# Side-chain substitutions in a nanobody against enamine/imine deaminase

Target, enamine/imine deaminase: MTDIQRLHTNARMSQIVIANGIVHLAGQVPDSDFKSITEQTENILARIDALLAEAGVDKTRLISANIWLTDAKHFAELNAAWEAWVPAGHAPTRACVQSGLMRPGIDVEIAVTALAKG

Starting nanobody, numbered sequentially along the chain: ELQLVESGGGLVQAGGSLTVSCAASGFPFYLFRMGWSRQAPGKERELVAAISLLGRTDYADTVKGRFTISRDNAKNTLYLQMNSLKPEDTAMYYCAKQALFEPGKYGYWGQGTQVTVSG

Folding the sequences together gives this model.
Amino acid sequence: MTDIQRLHTNARMSQIVIANGIVHLAGQVPDSDFKSITEQTENILARIDALLAEAGVDKTRLISANIWLTDAKHFAELNAAWEAWVPAGHAPTRACVQSGLMRPGIDVEIAVTALAKG
Amino acid sequence: ELQLVESGGGLVQAGGSLTVSCAASGFPFYLFRMGWSRQAPGKERELVAAISLLGRTDYADTVKGRFTISRDNAKNTLYLQMNSLKPEDTAMYYCAKQALFEPGKYGYWGQGTQVTVSG
Repeated sequence: MTDIQRLHTNARMSQIVIANGIVHLAGQVPDSDFKSITEQTENILARIDALLAEAGVDKTRLISANIWLTDAKHFAELNAAWEAWVPAGHAPTRACVQSGLMRPGIDVEIAVTALAKG
Repeated sequence: ELQLVESGGGLVQAGGSLTVSCAASGFPFYLFRMGWSRQAPGKERELVAAISLLGRTDYADTVKGRFTISRDNAKNTLYLQMNSLKPEDTAMYYCAKQALFEPGKYGYWGQGTQVTVSG
């Protein structure tokens, strides 16, 4: 039976799940209703950095990323912040799509997976 | 276990200054938006200051320009510097941690530290 590690779990979800060598992060949203897409994205990416570090890895081990934007017009601004953050040569697979998000004032959500440490 | 422990409250004259602090443990402090709430006798709890994990601050209009929130992630400590204190600032001051998955809600508070401003 394979162990599943869960961190920061409530009745709805865990922020981190580690199983079968993979770190799964819950989708991250900004911790406030920041006005700019840059600020929302930077806040999210800082949360991802912190969660990856807690899982014992960093963004050089990213495997996949899903990005949801409330409006396609945000794509260029999102990409500028994303590209500034991604380590050269270590970009994960990525899907970026337009979708409604669960709260007004939240325009970006990002979920990632990463390879767990050995 | 999750703990928020406020300290630094006391009696101070109107116009004076005071710093309260909150020692946090049992959770990844640096990941969360943190805040200070206050509750005066017979009144509802009021969030007066908040700080995001990257350091952006927000303040209630009643304290803006007089109060400064800050955090030290290396020490897991949240601070509130209160200047130009007024009798109406008298309240129990609570450290608040943002509720996970609930932007704009604070789901856990400490025991509080009393601030009394005499006029």

All structures and binding outcomes here are computational predictions, not experimental measurements.

1. The first design makes Leu53→Ile + Pro103→Ile in the nanobody. Leu53, in CDR2, lies against target Ala46 and Arg47 and makes a backbone hydrogen bond to Asp31; Pro103, in CDR3, rests on the target's Arg103. The pair is predicted to be beneficial and is carried forward. Ile53 keeps the same contacts, while Ile103 meets target Ser32, Asp33 and Ile106. Broader packing on these loops may help, although neither substitution is tested alone.

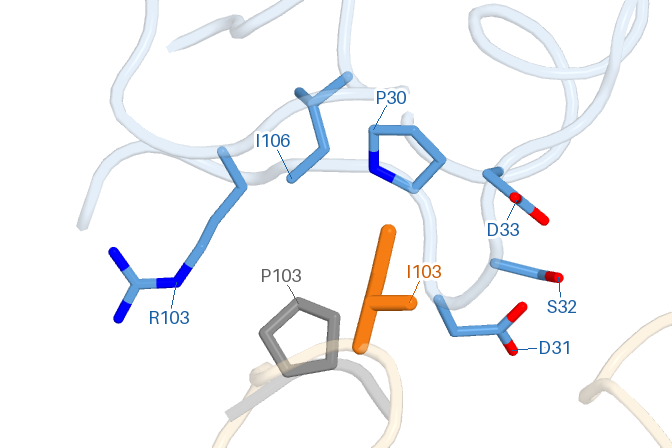
Pro103→Ile, with the old side chain in gray, the new in orange, and target residues including Ser32, Asp33, Arg103 and Ile106 in blue. The close-ups each come from a single predicted structure, whose polar contacts are dashed; some don't hold up in repeat predictions, and the text doesn't count them.

2. Arg33→Gly + Leu100→Thr changes a CDR1 arginine that lies against target Asp31 and a CDR3 leucine that grazes target Asn10 and Gln15. A large loss is predicted. The nanobody can no longer be placed reliably, so its new contacts are unknown. Removing a positive charge beside Asp31 is one plausible cause.

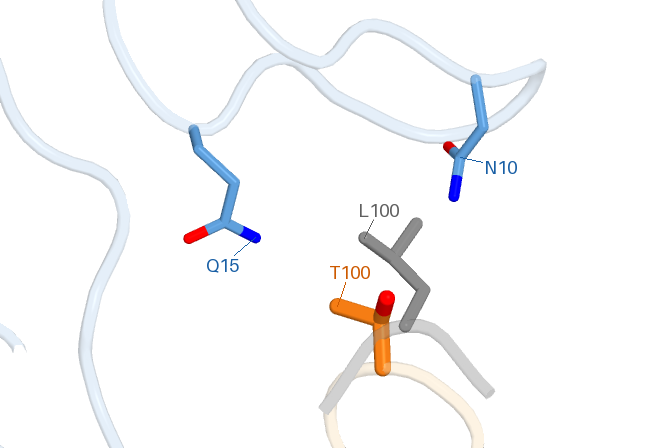
Leu100→Thr beside target Asn10 and Gln15.

3. Leu100→Ile alone alters the leucine that brushes target Asn10 and Gln15. It is predicted to be neutral, and Leu100 stays. Ile100 settles against Gln15, and the nanobody's Leu54 picks up target Glu42. Position 100 appears to accept either branching pattern in a hydrophobic side chain of this size.

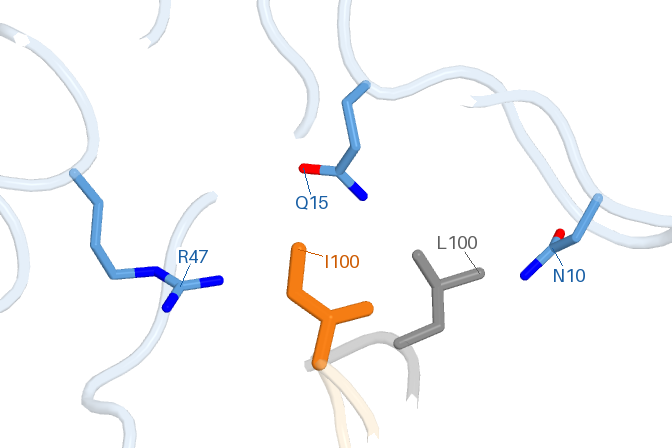
Leu100→Ile with target Asn10, Gln15 and Arg47.

4. Pro28→Thr replaces a CDR1 proline that sits against target His8. This design is predicted to bind more tightly and becomes the best design so far. Thr28 hydrogen-bonds to Glu54 on a target helix, which proline's side chain cannot do. Elsewhere, nanobody Arg33 gains a salt bridge with target Asp31, and some packing contacts shift. The new hydroxyl probably helps anchor CDR1.

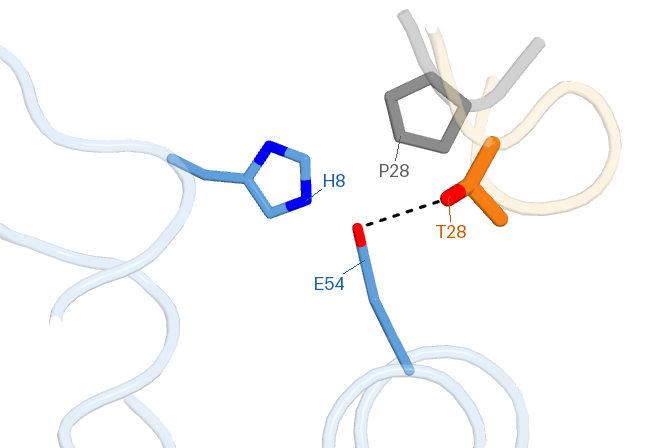
Pro28→Thr with target His8 and Glu54.

5. Arg33→Ser + Ser52→Ile changes two partners of target Asp31: Arg33 forms a salt bridge with it, and Ser52, in CDR2, a hydrogen bond. The combination is predicted to be strongly deleterious, and no dependable binding orientation emerges. Serine lacks the charge and isoleucine the hydroxyl, so the target's carboxylate probably loses both partners at once.

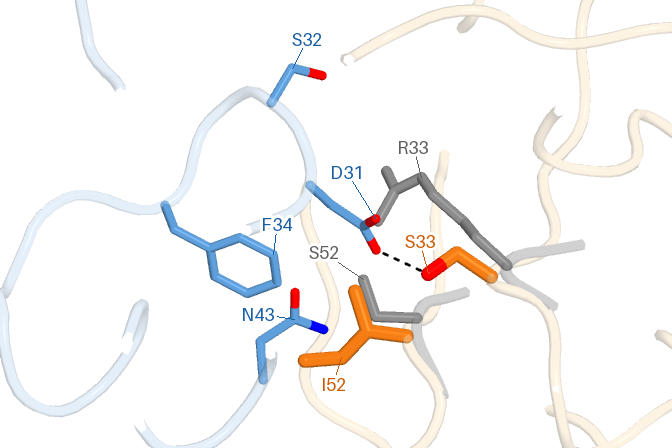
Arg33→Ser + Ser52→Ile near target Asp31, Ser32, Phe34 and Asn43.

6. Leu31→His + Leu54→Tyr exchanges two leucines along the target's helix. Leu31, in CDR1, touches target His8, Ala50 and Leu51, and Leu54, in CDR2, touches target Glu42 and Ala46. The design is predicted to bind far more weakly, and its placement is uncertain. These alanine-bearing surfaces may suit aliphatic side chains better than rigid, more polar rings.

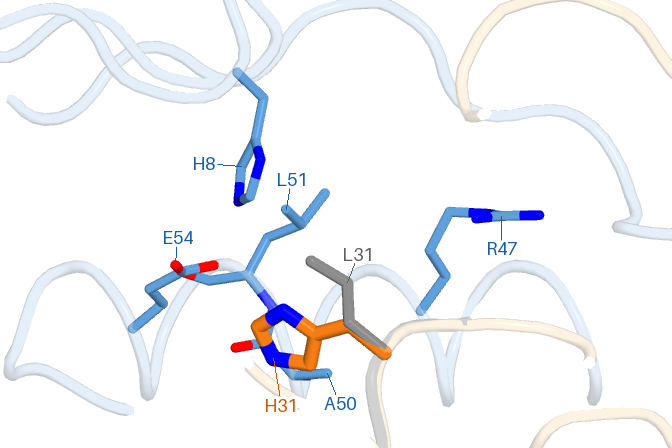
Leu31→His, overlaid on the earlier design's pose, with target His8, Ala50 and Leu51.

7. In Phe32→Tyr + Gln98→Ser, the CDR1 phenylalanine only skims target His8, whereas the CDR3 glutamine hydrogen-bonds to the backbone of target Asp31. The result is a predicted loss. Neither new residue holds a lasting target contact, and nanobody Arg33 loses its salt bridge, although Ile103 gains a backbone hydrogen bond to target Arg103. Serine may be too short to reach Asp31, but the tyrosine could also contribute.

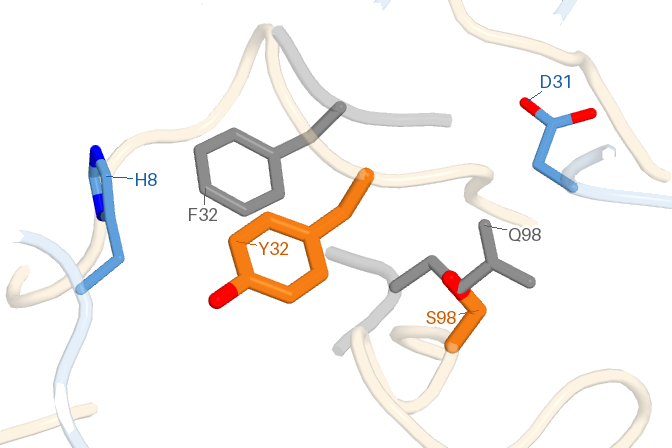
Phe32→Tyr + Gln98→Ser with target His8 and Asp31.

8. Ser52→His + Ile103→Trp replaces the serine bonded to target Asp31 and the isoleucine that now rests on target Arg103 and Ile106. Predicted binding falls sharply, with no trustworthy model of the complex. Both substitutions add bulk near the target loop carrying Asp31, so crowding at either position is a reasonable guess.

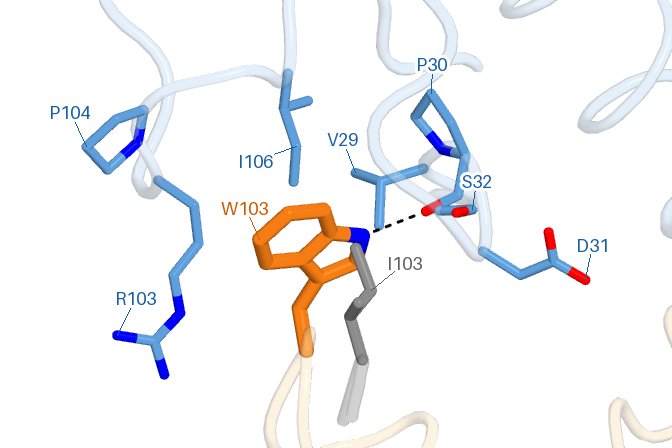
Ile103→Trp among target Pro30, Asp31, Arg103 and Ile106.

9. Arg56→Ser + Ile103→Ser shortens a CDR2 arginine lying on target Phe34 and the isoleucine touching target Arg103 and Ile106. Predicted binding is essentially unchanged, so design 4 remains the best design so far. Ser56 only brushes target Lys35 and Glu39, and Ser103 makes a backbone hydrogen bond to target Arg103. Nanobody Asp58 gains a salt bridge with Lys35, while Ser52 loses its bond to target Asp31. These gains and losses may cancel.

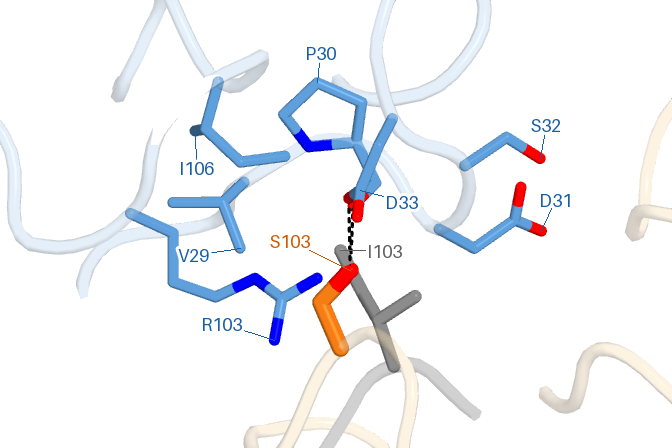
Ile103→Ser among target Asp31, Ser32, Arg103 and Ile106.

10. Phe101→Asn swaps out a CDR3 ring that contacts target His8, Asn10, Met13 and Gln15. The substitution is predicted to be neutral and is not kept. Asn101 hydrogen-bonds to target Arg47, and nanobody Leu31 loses touch with target Ala50. The polar bond seems to compensate for the ring's packing, so a residue with many neighbors is not necessarily indispensable.

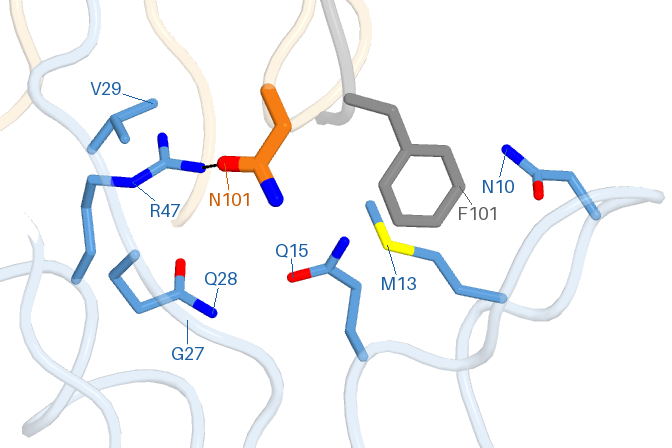
Phe101→Asn with target Asn10, Met13, Gln15 and Arg47.

11. Gln98→His + Phe101→Tyr alters the glutamine bonded to the backbone of target Asp31 and the same ring beside target Met13. Together they are predicted to be deleterious. Tyr101 hydrogen-bonds to the backbone of target His8 and still touches Asn10 and Met13. However, His98 hardly reaches Asp31, and nanobody Ile53 loses its backbone bond to that residue. The looser hold on Asp31 probably outweighs the new bond.

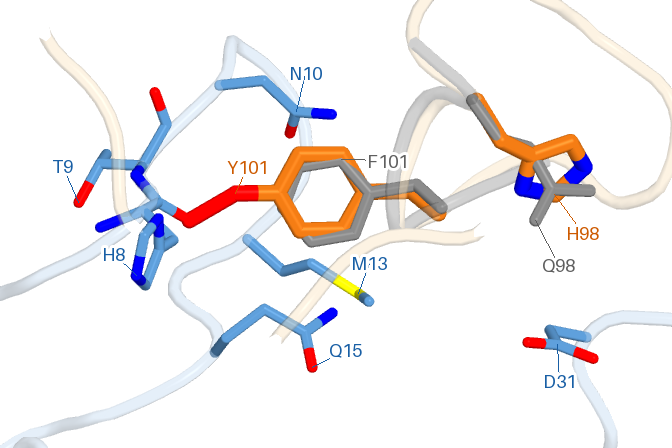
Gln98→His + Phe101→Tyr with target His8, Asn10, Met13 and Asp31.

12. Ile53→Phe puts a ring where isoleucine lies against target Ala46 and Arg47 and bonds through its backbone to Asp31. This design is predicted to bind more weakly. Phe53 keeps those contacts, but the nanobody loses the Thr28 bond to target Glu54 and the Arg33 salt bridge. Its Leu31 trades packing on target Ala50 for a backbone bond to Arg47. The larger side chain likely shifts how CDR1 sits, so the cost appears away from the substitution.

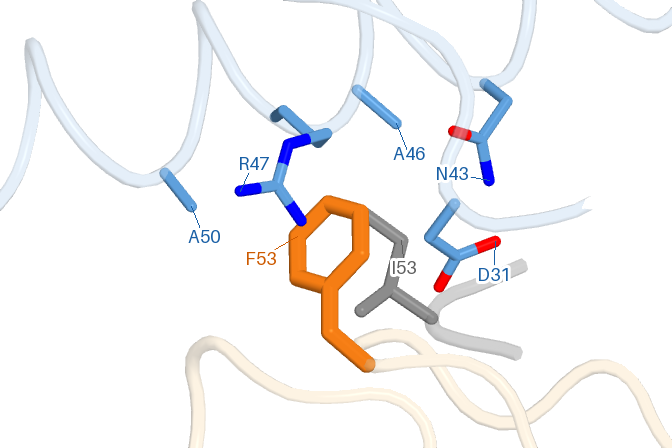
Ile53→Phe with target Asp31, Ala46, Arg47 and Ala50.

13. Leu54→Phe + Asp58→Glu enlarges two CDR2 residues: the leucine on target Glu42 and Ala46, and an aspartate in slight contact with target Ser32. The predicted loss is large, and the binding geometry is unresolved, leaving no contacts to explain it. As in design 6, a ring at position 54 may fit the helix poorly, although neither design isolates that change.

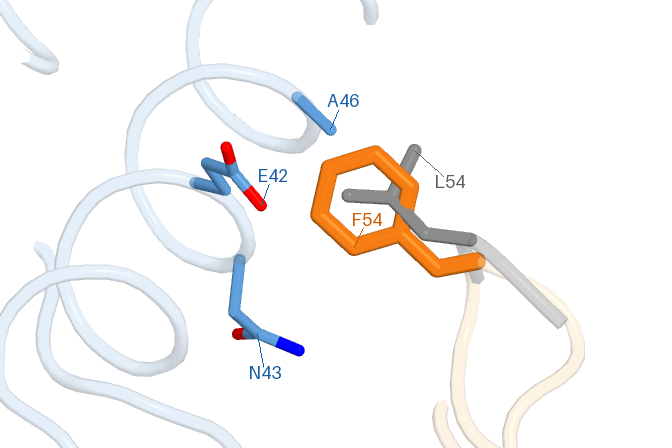
Leu54→Phe beside target Glu42, Asn43 and Ala46.

14. Arg56→Ser + Ala99→Asp changes the arginine on target Phe34 and a CDR3 alanine with no consistent target contact. A large gain is predicted, making this the best design so far. Ser56 hydrogen-bonds to target Glu39, and nanobody Asp58 forms a salt bridge with target Lys35. Leu100 adds a backbone bond to target Gln15, and Thr28 adds packing against target Glu54. Removing the arginine may let Asp58 pair with Lys35, but that pairing also appears in the neutral design 9. Keeping Ile103 or adding Asp99 could make the difference; Asp99 has no stable target contact, so any effect of it is probably indirect.

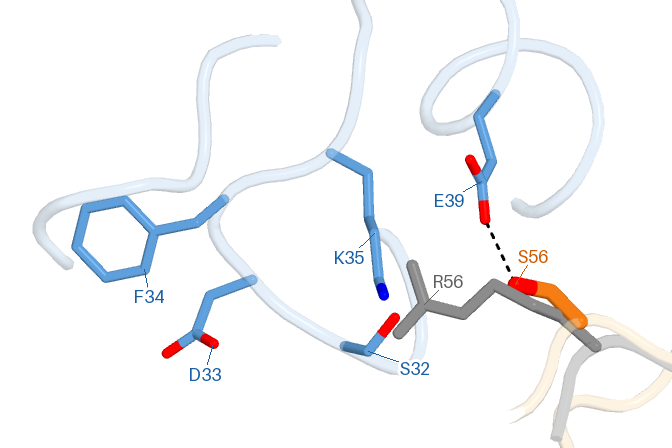
Arg56→Ser with target Phe34, Lys35 and Glu39.

15. Ser52→Gln + Asp58→Trp replaces a serine that now only grazes target Asp31 and Asn43, and the aspartate paired with target Lys35. The design is predicted to bind much more weakly and has no well-defined position on the target. Tryptophan cannot form the salt bridge, and glutamine may be too large for the space at position 52.

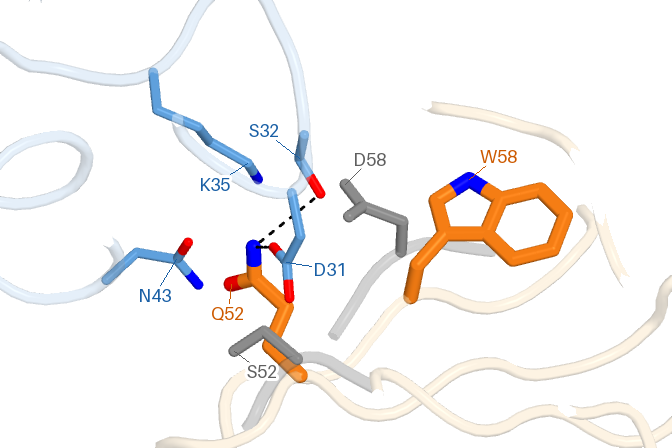
Ser52→Gln + Asp58→Trp near target Asp31, Ser32, Lys35 and Asn43.

16. Ile53→Phe + Asp58→Thr revisits the isoleucine on target Ala46 and Arg47 and the partner of target Lys35. The pair is predicted to be strongly deleterious. Phe53 keeps its backbone bond and lies against target Asn43 and Ala46, while Thr58 scarcely reaches Lys35. In CDR1, Thr28 and Leu31 lose some packing, and Arg33 exchanges its salt bridge for a bond to the backbone of target Asp31. The lost pairing with Lys35 probably compounds a disturbance like that in design 12.

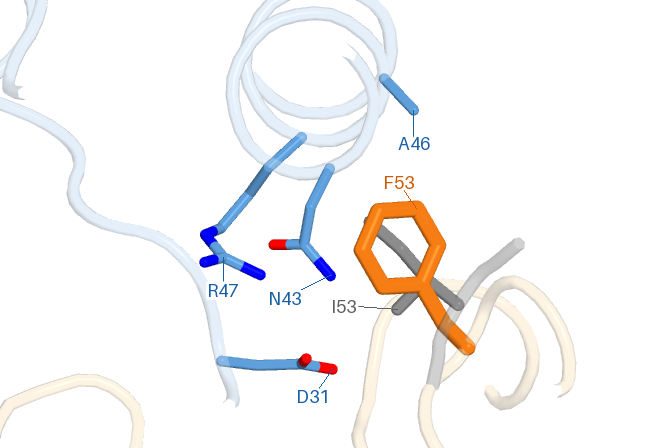
Ile53→Phe with target Asp31, Asn43, Ala46 and Arg47.

17. Arg33→Asn alone replaces the arginine that lies against target Asp31 and forms a salt bridge with it. The outcome is a large predicted loss. Asn33 still hydrogen-bonds to Asp31, but the nanobody loses the Ile53 backbone bond, the Ser56 bond to target Glu39 and Thr28's packing on target Glu54. Arginine's charge and reach appear to steady the wider interface, consistent with designs 2 and 5.

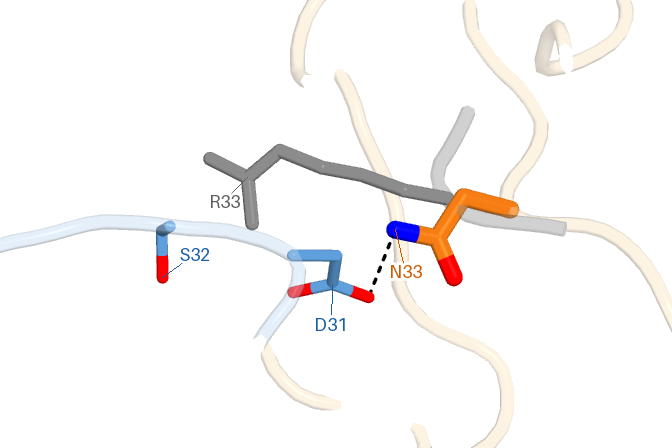
Arg33→Asn beside target Asp31 and Ser32.

18. Ser56→Tyr + Ile103→Asp changes the serine bonded to target Glu39 and the isoleucine that touches target Asp31, Ser32, Arg103 and Ile106. Predicted binding is far weaker. Tyr56 rests on Glu39 without the hydrogen bond, and Asp103 forms a salt bridge with target Arg12 in place of the isoleucine's contacts. Nanobody Arg33 and Glu102 also gain hydrogen bonds. The new polar contacts apparently cannot repay what is lost, perhaps partly because burying a charge strips away its water.

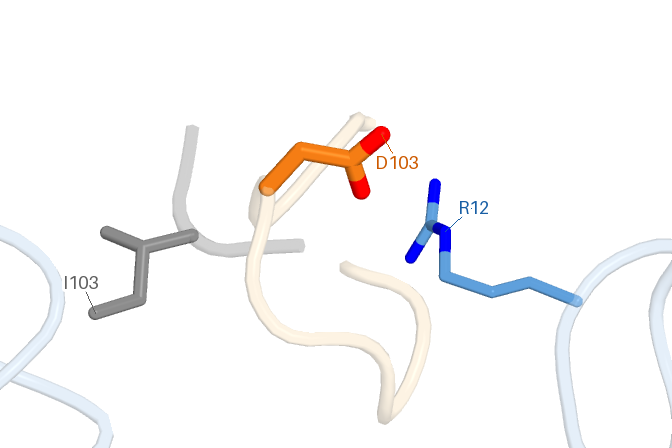
Ile103→Asp with target Arg12, the earlier nanobody overlaid on the new pose.

Design 14 is the best overall and is predicted to bind far more tightly than the starting nanobody, with a confidently modelled interface. It carries Pro28→Thr + Leu53→Ile + Arg56→Ser + Ala99→Asp + Pro103→Ile.

Final nanobody: ELQLVESGGGLVQAGGSLTVSCAASGFTFYLFRMGWSRQAPGKERELVAAISILGSTDYADTVKGRFTISRDNAKNTLYLQMNSLKPEDTAMYYCAKQDLFEIGKYGYWGQGTQVTVSG

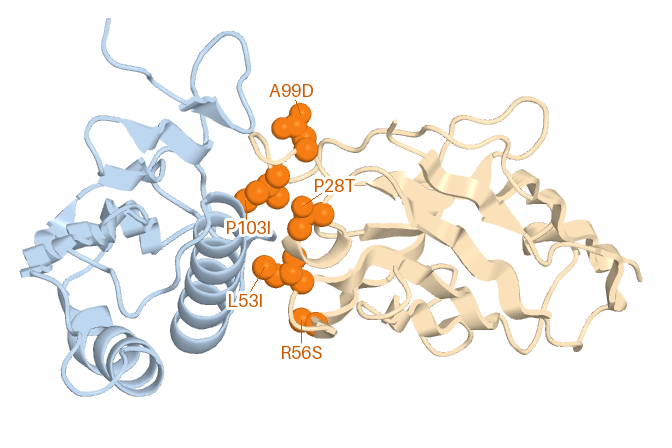
The final complex, with the target in pale blue, the nanobody in pale orange and side chains that differ from the start as orange spheres.

Against this target, the predictions favor a binder organized around target Asp31. The nanobody holds it through a salt bridge from Arg33, a hydrogen bond from Gln98 and a backbone bond from Ile53. Arg33 has the clearest support, since every design replacing it shows a large predicted loss.

Along the target's helix, the predictions favor aliphatic side chains at nanobody positions 31, 53 and 54, flanked by small hydroxyl residues: Thr28 for target Glu54 and Ser56 for target Glu39. Asp58 complements target Lys35, and Ile103 covers the target loops around Ser32 and Ile106. Asp99 belongs to the best combination, though its role is unclear. Nanobody positions 100 and 101 allow some freedom, accepting isoleucine and asparagine respectively.

The predictions disfavor phenylalanine at nanobody position 53. On the weaker evidence of paired substitutions, they also disfavor larger residues at 52, rings at 31 and 54, replacement of Asp58 or Gln98, and Tyr56 together with Asp103. A new contact is best judged by what happens across the whole interface, especially the hold on target Asp31.